# Designing a minibinder against TadA

The target is tRNA(Arg) A34 adenosine deaminase TadA, from Pseudomonadota.

Target sequence: MTDLELLRQAVELARDNRARGFHPYGAVLARDGQVVATGVNEMVQTCDPSTHAEMQAIRAGTRAQGSASLAGHTMYASGMPCPMCLAALLNAGTARVVYAFDNQDAEPYGESSEGTYRRLGITLQPPPLPMDKLDTGITPAQMYGDAPWPHDRAGG

Starting binder sequence: SDLEEVREIFEELLEVAEEAGNENLADMIRFSLESIDFYPSLEEVIRALRARLNIANSFAKNGTLDEEEVERLMRRFEEFERRYRHNHQ

In silico complex, binder last:
């Protein structure tokens, strides 16, 4: 699978989570273009502030491999990782990150981690590992707002 | 009903994931099934099942899920989608 195909899966997981009334975050962990693990935000269900989509994908992937190392893996995330998730990705030795929505995209909807980066005094210039934004064709309004989904019509 | 057919495919995919010991996929499918009434429309449920099948296909290609069972469920879902679209034109 391509980077864009894997990122679209992470975005669809996020959209699914939001459609069910949960936080709009999804992640896909992959190696050599193959899915190793997935995650969604589970903070509502678990009452655990660490259960971000990336964290859940890391936990599932490292457990499945019997190793804390994600060397050679790419994390595909619907939103740019927060500082907690970024630190976990660094600790795991993750090769790169690909994301669909940055903090500017998320800010109007209250879904930005920019405030947390600022409070911790962390900048991403340069990023601490390769990080790429790709456009999936889903707008921030479709992801975080009330804009219709491509298949949502009046009356279904 | 169309919802019951989609639910049945979700349930069969759950069985495939459980038999393979793929708890990450199994947990995701259980969550979808437990929350199925929270989806705003049947089209959202259909989209969710398609996303789970695409992920299942990736697991099958890396040998962590039964490829023949996933291909069978993919064909069954594609047949359902054709009937659904035909009936809603």
């Amino acid at each position: 699978m391509t980077d864009l195909e894997l990122l679209r899966q992470a975005v669809e997981l996020a959209r699914d989570n939001r459609a069910r009334g949960f936080h709009p975050y999804g992640a896909v962990l992959a190696r050599d273009g193959q899915v190793v693990a997935t995650g969604v935000n589970e903070m509502v269900q678990t009452c655990d502030p660490s259960t971000h989509a990336e964290m859940q994908a890391i936990r599932a992937g490292t457990r499945a491999q019997g190793s804390a190392s994600l060397a050679g893996h790419t994390m595909y995330a619907s939103g740019m990782p927060c500082p907690m998730c970024l630190a976990a990705l660094l600790n795991a030795g993750t090769a790169r990150v690909v994301y669909a929505f940055d903090n500017q995209d998320a800010e109007p909807y209250g879904e930005s981690s920019e405030g947390t980066y600022r409070r911790l005094g962390i900048t991403l210039q340069p990023p601490p590992l390769p990080m790429d934004k790709l456009d999936t064709g889903i707008t921030p309004a479709q992801m975080y707002g009330d804009a219709p989904w491509p298949h949502d019509r009046a009356g279904g | 009903s169309d919802l019951e057919e989609v639910r049945e495919i979700f349930e069969e995919l759950l069985e495939v994931a459980e038999e393979a010991g793929n708890e990450n996929l199994a947990d995701m499918i259980r969550f979808s099934l437990e929350s199925i009434d929270f989806y705003p429309s049947l089209e959202e449920v259909i989209r969710a099942l398609r996303a789970r099948l695409n992920i299942a296909n990736s697991f099958a290609k890396n040998g962590t899920l039964d490829e023949e069972e996933v291909e069978r469920l993919m064909r069954r879902f594609e047949e359902f989608e054709r009937r659904y679209r035909h009936n809603h034109q």

Nothing here has been tested in an assay: all structures and effects on binding are model predictions.

## Step 1: Positions 31, 44 and 62

What happens to predicted affinity when the binder takes methionine in place of Phe31, aspartate in place of Glu44 and valine in place of Asn62?

Result: It falls sharply, so the starting design remains the parent, the best design so far. In it, Phe31 rests against target Arg20 and Gln45, Glu44 sits near the like-charged target Asp152, and Asn62 hydrogen-bonds to the backbone of target Val35. The variant cannot be placed reliably, and no single substitution can be blamed.

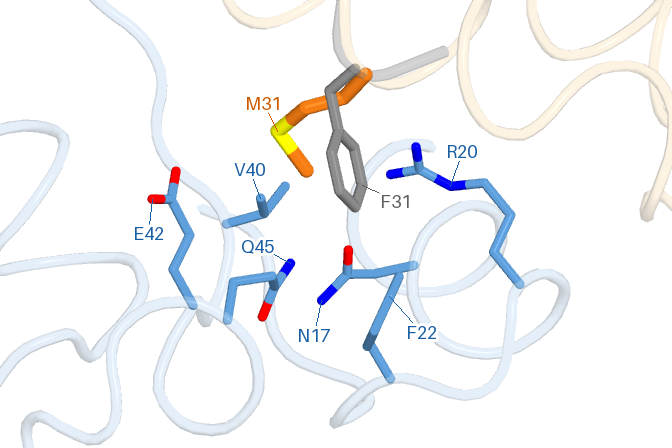
Methionine in place of Phe31, overlaid on the parent's pose near target Arg20 and Gln45, with the old side chain gray, the new one orange and target residues blue. Only one of the repeated predictions is pictured each time, with dashes for its possible hydrogen bonds; the text goes by what most predictions agree on, which may be fewer bonds.

## Step 2: Positions 58, 61 and 62

With alanine in place of Ser58, leucine in place of Lys61 and threonine in place of Asn62, is predicted binding increased, decreased or unchanged?

Result: Greatly decreased, and the parent stays. Ser58 and Asn62 both meet target Val35, while Lys61 grazes target Gln34. Losing Asn62's hydrogen bond may matter, but the substitutions come together and the variant's position is uncertain.

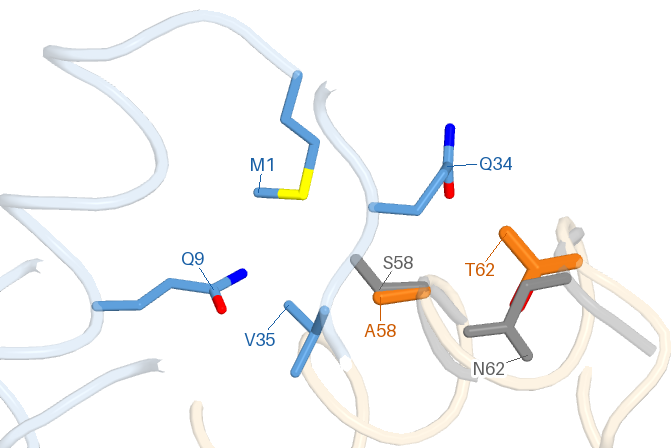
Alanine in place of Ser58 and threonine in place of Asn62, overlaid on the parent's pose near target Gln34 and Val35.

## Step 3: Position 55

Is lysine in place of Ile55 bad news for predicted binding?

Result: Yes, it suffers badly, and the parent stays. Ile55, in the binder's third helix, nestles against target Leu13 and Thr38. The model finds no convincing arrangement with lysine, probably because burying a charge against this largely nonpolar patch is costly.

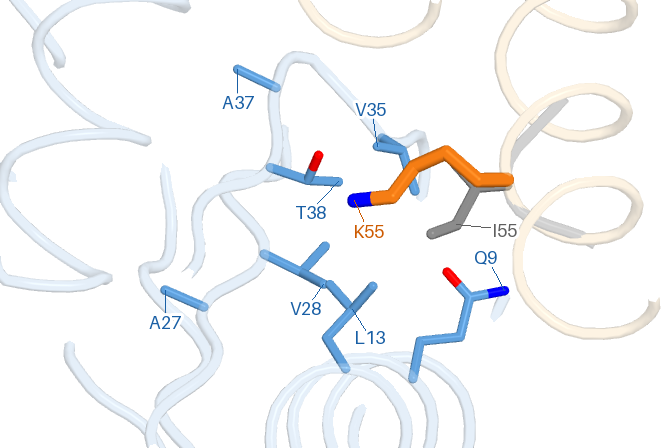
Lysine in place of Ile55, overlaid on the parent's pose near target Leu13 and Thr38.

## Step 4: Position 31

Imagine a binder that differs from the parent only by glutamine in place of Phe31. How would its predicted affinity compare?

Result: Much higher, and it becomes the parent. Phe31, in the second helix, lays its ring against target Arg20 and Gln45 and bonds to Arg20 through its backbone. Gln31 hydrogen-bonds to target Arg20 and Glu42, and binder Ser35 now touches Arg20 too. An amide, which both donates and accepts hydrogen bonds, seems better suited to these charged neighbors.

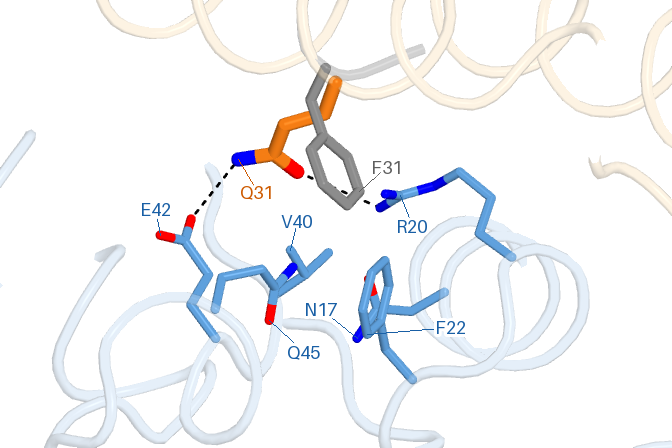
Glutamine in place of Phe31, with target Arg20, Glu42 and Gln45.

## Step 5: Position 39

Is a variant with isoleucine in place of Tyr39 predicted to gain or lose affinity?

Result: To lose a great deal, so the parent stays. From the loop between the second and third helices, Tyr39 hydrogen-bonds to target Asp16 and lies against target Asp16, Ala19 and Arg20. Isoleucine keeps Arg20 and reaches target Trp149, while binder Pro40 shifts from Ala19 to target Pro148 and Trp149. These new contacts apparently cannot replace the ring and its hydroxyl.

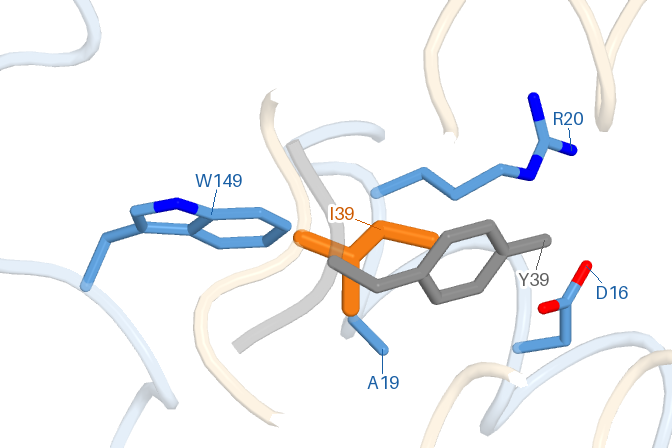
Isoleucine in place of Tyr39, with target Asp16, Ala19, Arg20 and Trp149.

## Step 6: Position 51

In what direction, if any, would threonine in place of Ala51 move predicted binding?

Result: Strongly upward, and the substitution is carried forward. Ala51, in the third helix, only brushes target Gln9 and Glu12. Threonine fits against target Glu12 and Leu13, probably filling space that alanine leaves empty. Farther along, binder Lys61 and Asn62 settle against target Gln34.

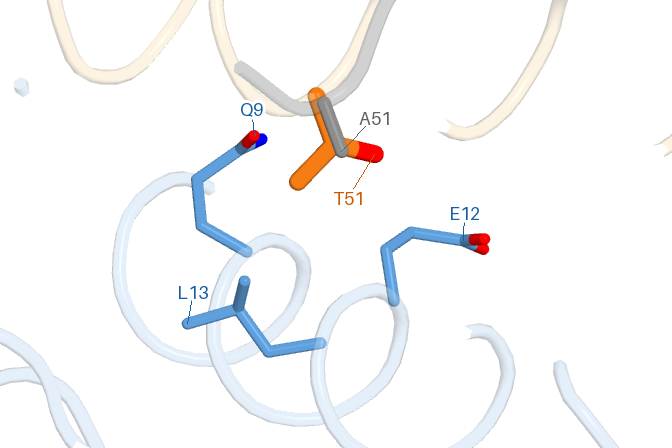
Threonine in place of Ala51, with target Gln9, Glu12 and Leu13.

## Step 7: Position 52

What happens to predicted affinity when alanine is introduced in place of Arg52?

Result: It holds about steady, and the parent stays. Arg52 forms a salt bridge with target Asp16 but also lies near the positive target Arg20. Alanine gives up both, so the lost attraction and relieved repulsion may cancel. Binder Ser58 also trades hydrogen bonds to target Gln34 and Val35 for one to target Gln9.

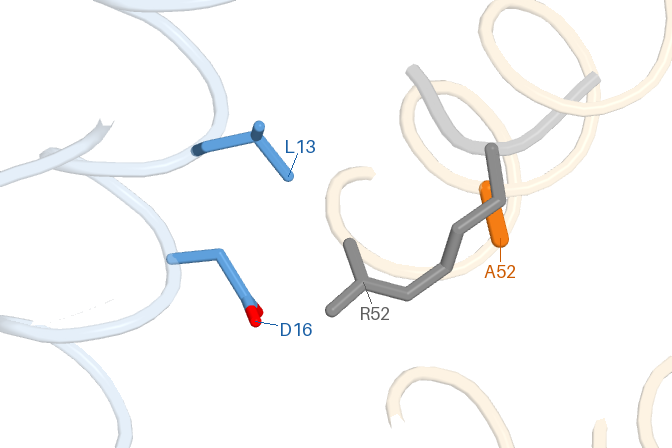
Alanine in place of Arg52, with target Leu13 and Asp16.

## Step 8: Positions 28, 31 and 51

How would you classify the predicted effect on binding of leucine in place of Met28, arginine in place of Gln31 and alanine in place of Thr51?

Result: Greatly decreased, and the parent stays. Leu28 keeps methionine's contact with target Leu13 but loses target Thr38. Arg31 turns the hydrogen bond with target Glu42 into a salt bridge, yet presses against the like-charged target Arg20. Ala51 gives up the fit against target Glu12 and Leu13. Step 6 suggests that this reversal contributes, though the shares are unknown.

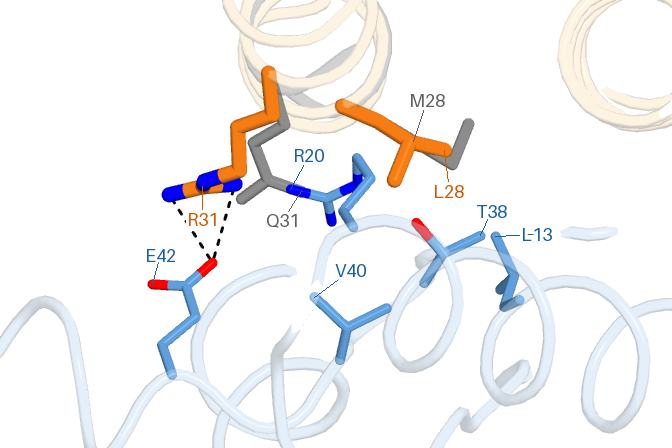
Arginine in place of Gln31 and leucine in place of Met28, with target Leu13, Arg20, Thr38 and Glu42.

## Step 9: Positions 44, 51 and 61

Does it hurt predicted binding to put leucine in place of Glu44, alanine in place of Thr51 and glutamine in place of Lys61?

Result: Yes, severely, and the parent stays. In the parent, Glu44 touches target Ala19, Thr51 meets target Glu12 and Leu13, and Lys61 leans on target Gln34. Losing threonine is again a plausible cause, but the variant has no dependable modelled position to inspect.

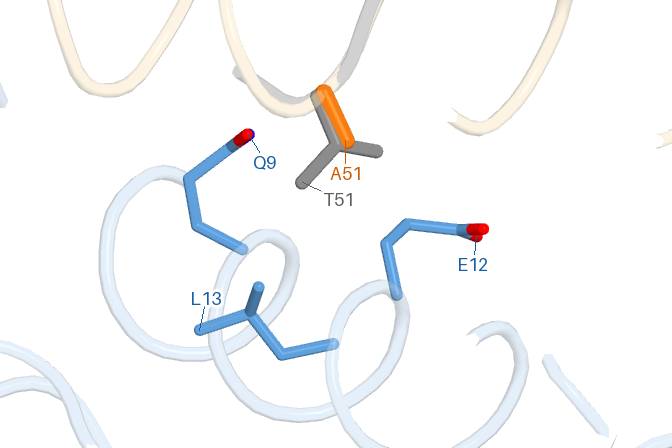
Alanine in place of Thr51, overlaid on the parent's pose near target Gln9, Glu12 and Leu13.

## Step 10: Positions 32, 38 and 52

Suppose the binder has methionine in place of Ser32, arginine in place of Phe38 and alanine in place of Arg52. How would its predicted affinity compare with the parent's?

Result: Higher, and all three substitutions are carried forward. Met32, like serine, only skims target Asp16 and Arg20. Phe38 hardly reaches target Ala19, whereas Arg38 lies along target Arg20 and Phe22. Ala52 drops the salt bridge to Asp16 and removes a positive charge near Arg20.

Binder Ser35 and Tyr39 gain hydrogen bonds to Arg20, while a few contacts elsewhere lapse, including Thr51's with target Leu13. Closer engagement of Arg20 may explain the gain. Ala52 alone is neutral in step 7, but the credit cannot be divided further.

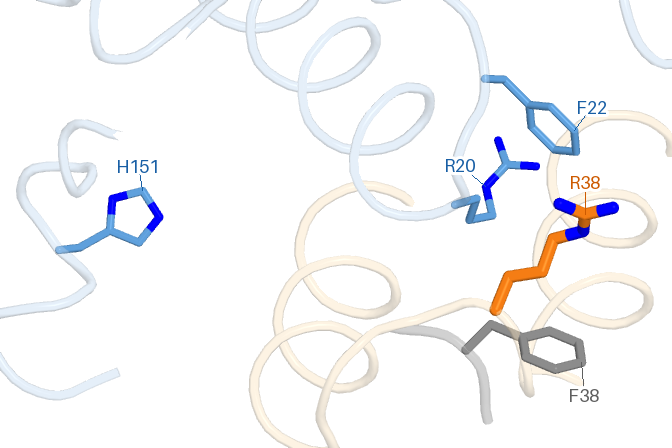
Arginine in place of Phe38, with target Arg20 and Phe22.

## Step 11: Position 47

Is lysine in place of Arg47 expected to gain or lose affinity?

Result: Probably neither, and the parent stays. Arg47 forms a salt bridge with target Glu12 and rests against the like-charged target Arg15. Lysine loses the bridge and the packing but remains near Arg15. The contacts do not explain why this costs so little.

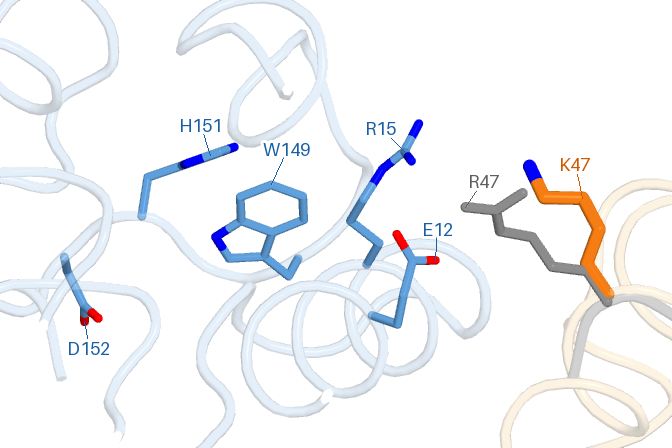
Lysine in place of Arg47, with target Glu12 and Arg15.

## Step 12: Position 59

Which way, if at all, would tyrosine in place of Phe59 move predicted binding?

Result: It stays roughly put, as does the parent. Phe59 covers Val35, Val36 and Ala37 on a target strand. Tyrosine keeps the valines and loses Ala37, while binder Asn24 gains a hydrogen bond to target Thr38. The shared aromatic ring probably supplies what matters.

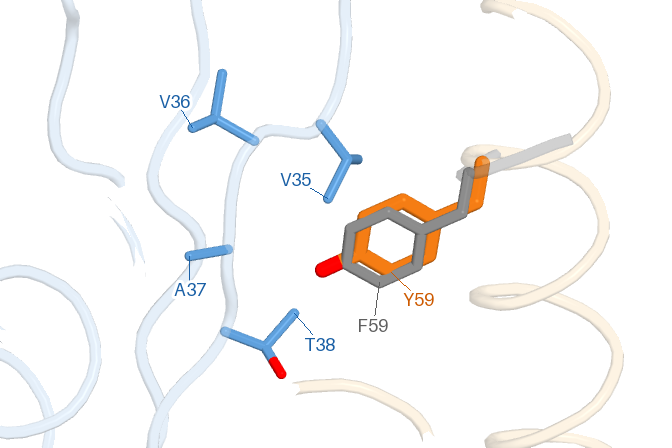
Tyrosine in place of Phe59, with target Val35, Val36 and Ala37.

## Step 13: Position 44

What happens to predicted affinity with asparagine in place of Glu44?

Result: It falls steeply, and the parent stays. In this parent, Glu44 forms a salt bridge with target Arg15, despite the nearby target Asp152. Neutral, shorter asparagine touches target Ala19 instead, and binder Ser35 loses its hydrogen bond to target Arg20. The bridge appears to outweigh the repulsion from Asp152.

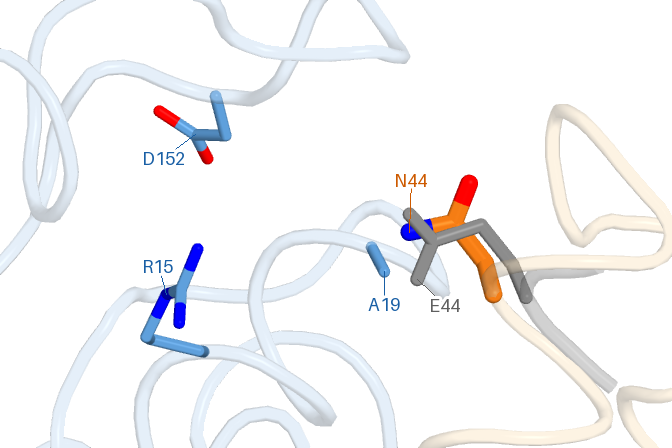
Asparagine in place of Glu44, with target Arg15, Ala19 and Asp152.

## Step 14: Positions 24, 51 and 55

With isoleucine in place of Asn24, isoleucine in place of Thr51 and asparagine in place of Ile55, is predicted binding increased, decreased or unchanged?

Result: Greatly decreased, and the parent stays. Ile24 still touches target Ala37 and Ala60 but lacks asparagine's hydrogen bond to the backbone of target Thr38. Ile51 keeps target Glu12 and adds target Asp16. Asn55 scarcely reaches target Gln9, Leu13 and Thr38, where isoleucine fits closely, and binder Phe59 loses much of its strand contact. Weaker nonpolar packing would agree with step 3, but no substitution is isolated.

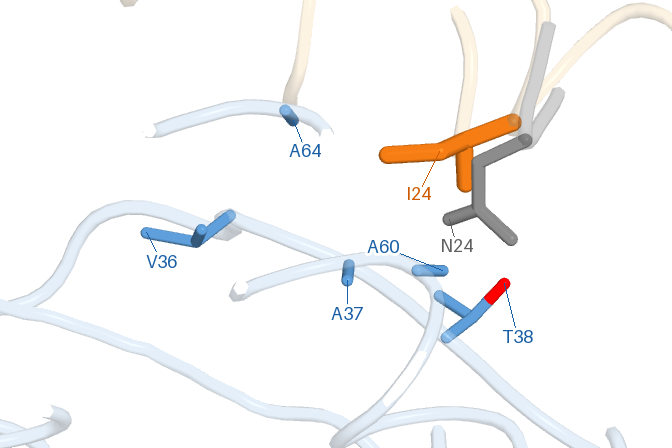
Isoleucine in place of Asn24, with target Ala37, Thr38 and Ala60.

## Step 15: Position 48

Does glutamine in place of Ala48 spell trouble for predicted binding?

Result: Yes, serious trouble, and the parent stays. Ala48, in the third helix, makes only glancing contact with target Asp16, and the variant cannot be positioned with confidence. A longer side chain may crowd the interface, though the contacts do not establish this.

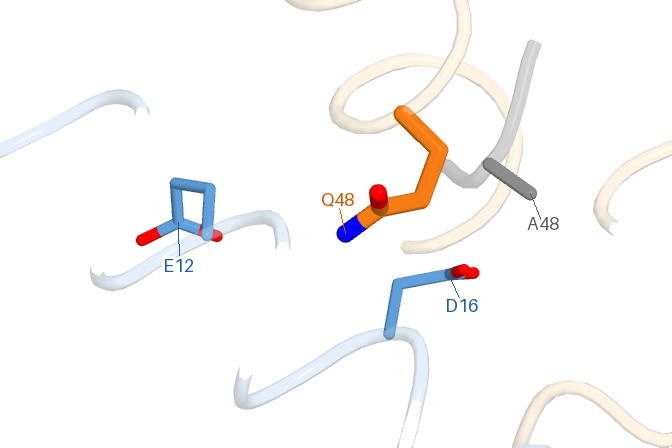
Glutamine in place of Ala48, with target Glu12 and Asp16.

## Step 16: Positions 35, 50 and 61

Picture the parent with tyrosine in place of Ser35, glutamine in place of Arg50 and glutamate in place of Lys61. How would predicted affinity compare?

Result: Much lower, and the parent stays. Tyr35 exchanges serine's hydrogen bond to target Arg20 for packing against target Arg20 and Phe22, which binder Arg38 no longer touches. Position 50 makes no lasting target contact either way, and position 61 stays at the fringe near target Gln34. Tyrosine may displace Arg38, but the charge changes could also matter.

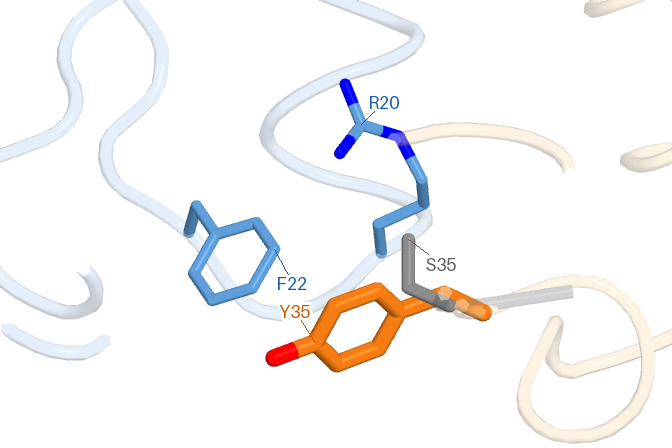
Tyrosine in place of Ser35, with target Arg20 and Phe22.

## Step 17: Position 59

Is a variant with asparagine in place of Phe59 predicted to gain or lose affinity?

Result: To lose heavily, so the parent stays. Asparagine hydrogen-bonds to the backbone of target Val35 but gives up the ring's coverage of target Val35, Val36 and Ala37. Since tyrosine is tolerated, this patch seems to need a broad nonpolar face more than a hydrogen bond.

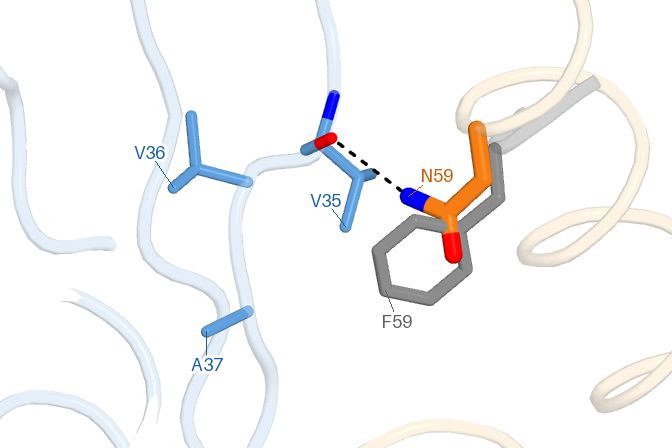
Asparagine in place of Phe59, with target Val35, Val36 and Ala37.

## Step 18: Position 62

In what direction, if any, would tyrosine in place of Asn62 move predicted binding?

Result: Sharply downward, and the parent stays. Asn62 rests on target Gln34 and hydrogen-bonds to the backbone of target Val35. With tyrosine, no credible arrangement emerges. A compact amide probably suits this strand edge, a reading consistent with the mixed variants carrying valine or threonine here.

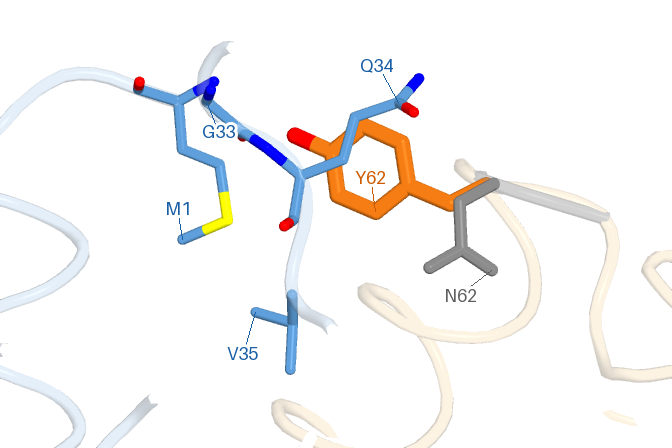
Tyrosine in place of Asn62, overlaid on the parent's pose near target Gln34 and Val35.

## What this target wants from a binder

The best design comes from step 10 and carries Gln31, Met32, Arg38, Thr51 and Ala52. It is predicted to bind far better than the start, with a confidently modelled interface.

Final binder sequence: SDLEEVREIFEELLEVAEEAGNENLADMIRQMLESIDRYPSLEEVIRALRTALNIANSFAKNGTLDEEEVERLMRRFEEFERRYRHNHQ

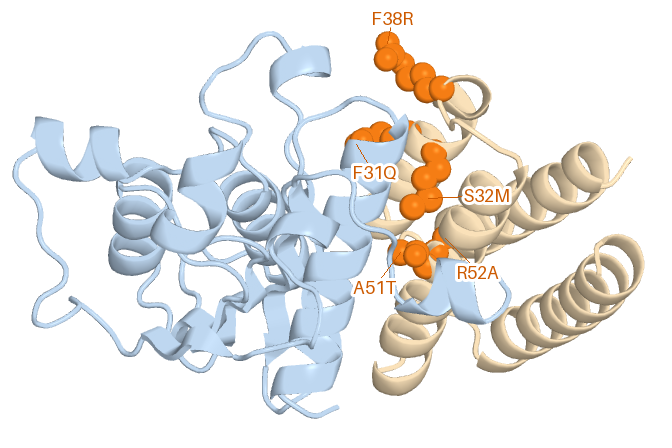
The final complex, with the target pale blue, the binder pale orange and side chains that differ from the start as orange spheres.

The predictions favor nonpolar packing at the core: binder Ile55 against target Leu13 and Thr38, and phenylalanine or tyrosine at 59 over the target's Val35 strand. Alongside, they favor the amide of binder Asn62 bonding to that strand's backbone. Binder Asn24 plays a similar part, though it is never varied alone.

Facing the target's charged residues, they favor binder Gln31 toward Glu42, Tyr39 at Asp16 and Arg20, Glu44 paired with Arg15, and Thr51 against Glu12. Binder Ser35 and Arg38 also engage target Arg20, with less direct support. The salt bridges from binder positions 47 and 52 appear dispensable.

The predictions argue against a charge at binder position 55, a small polar residue at 59, a bulky ring at 62 and a longer side chain such as glutamine at 48, and against giving up the tyrosine at 39 or the glutamate at 44.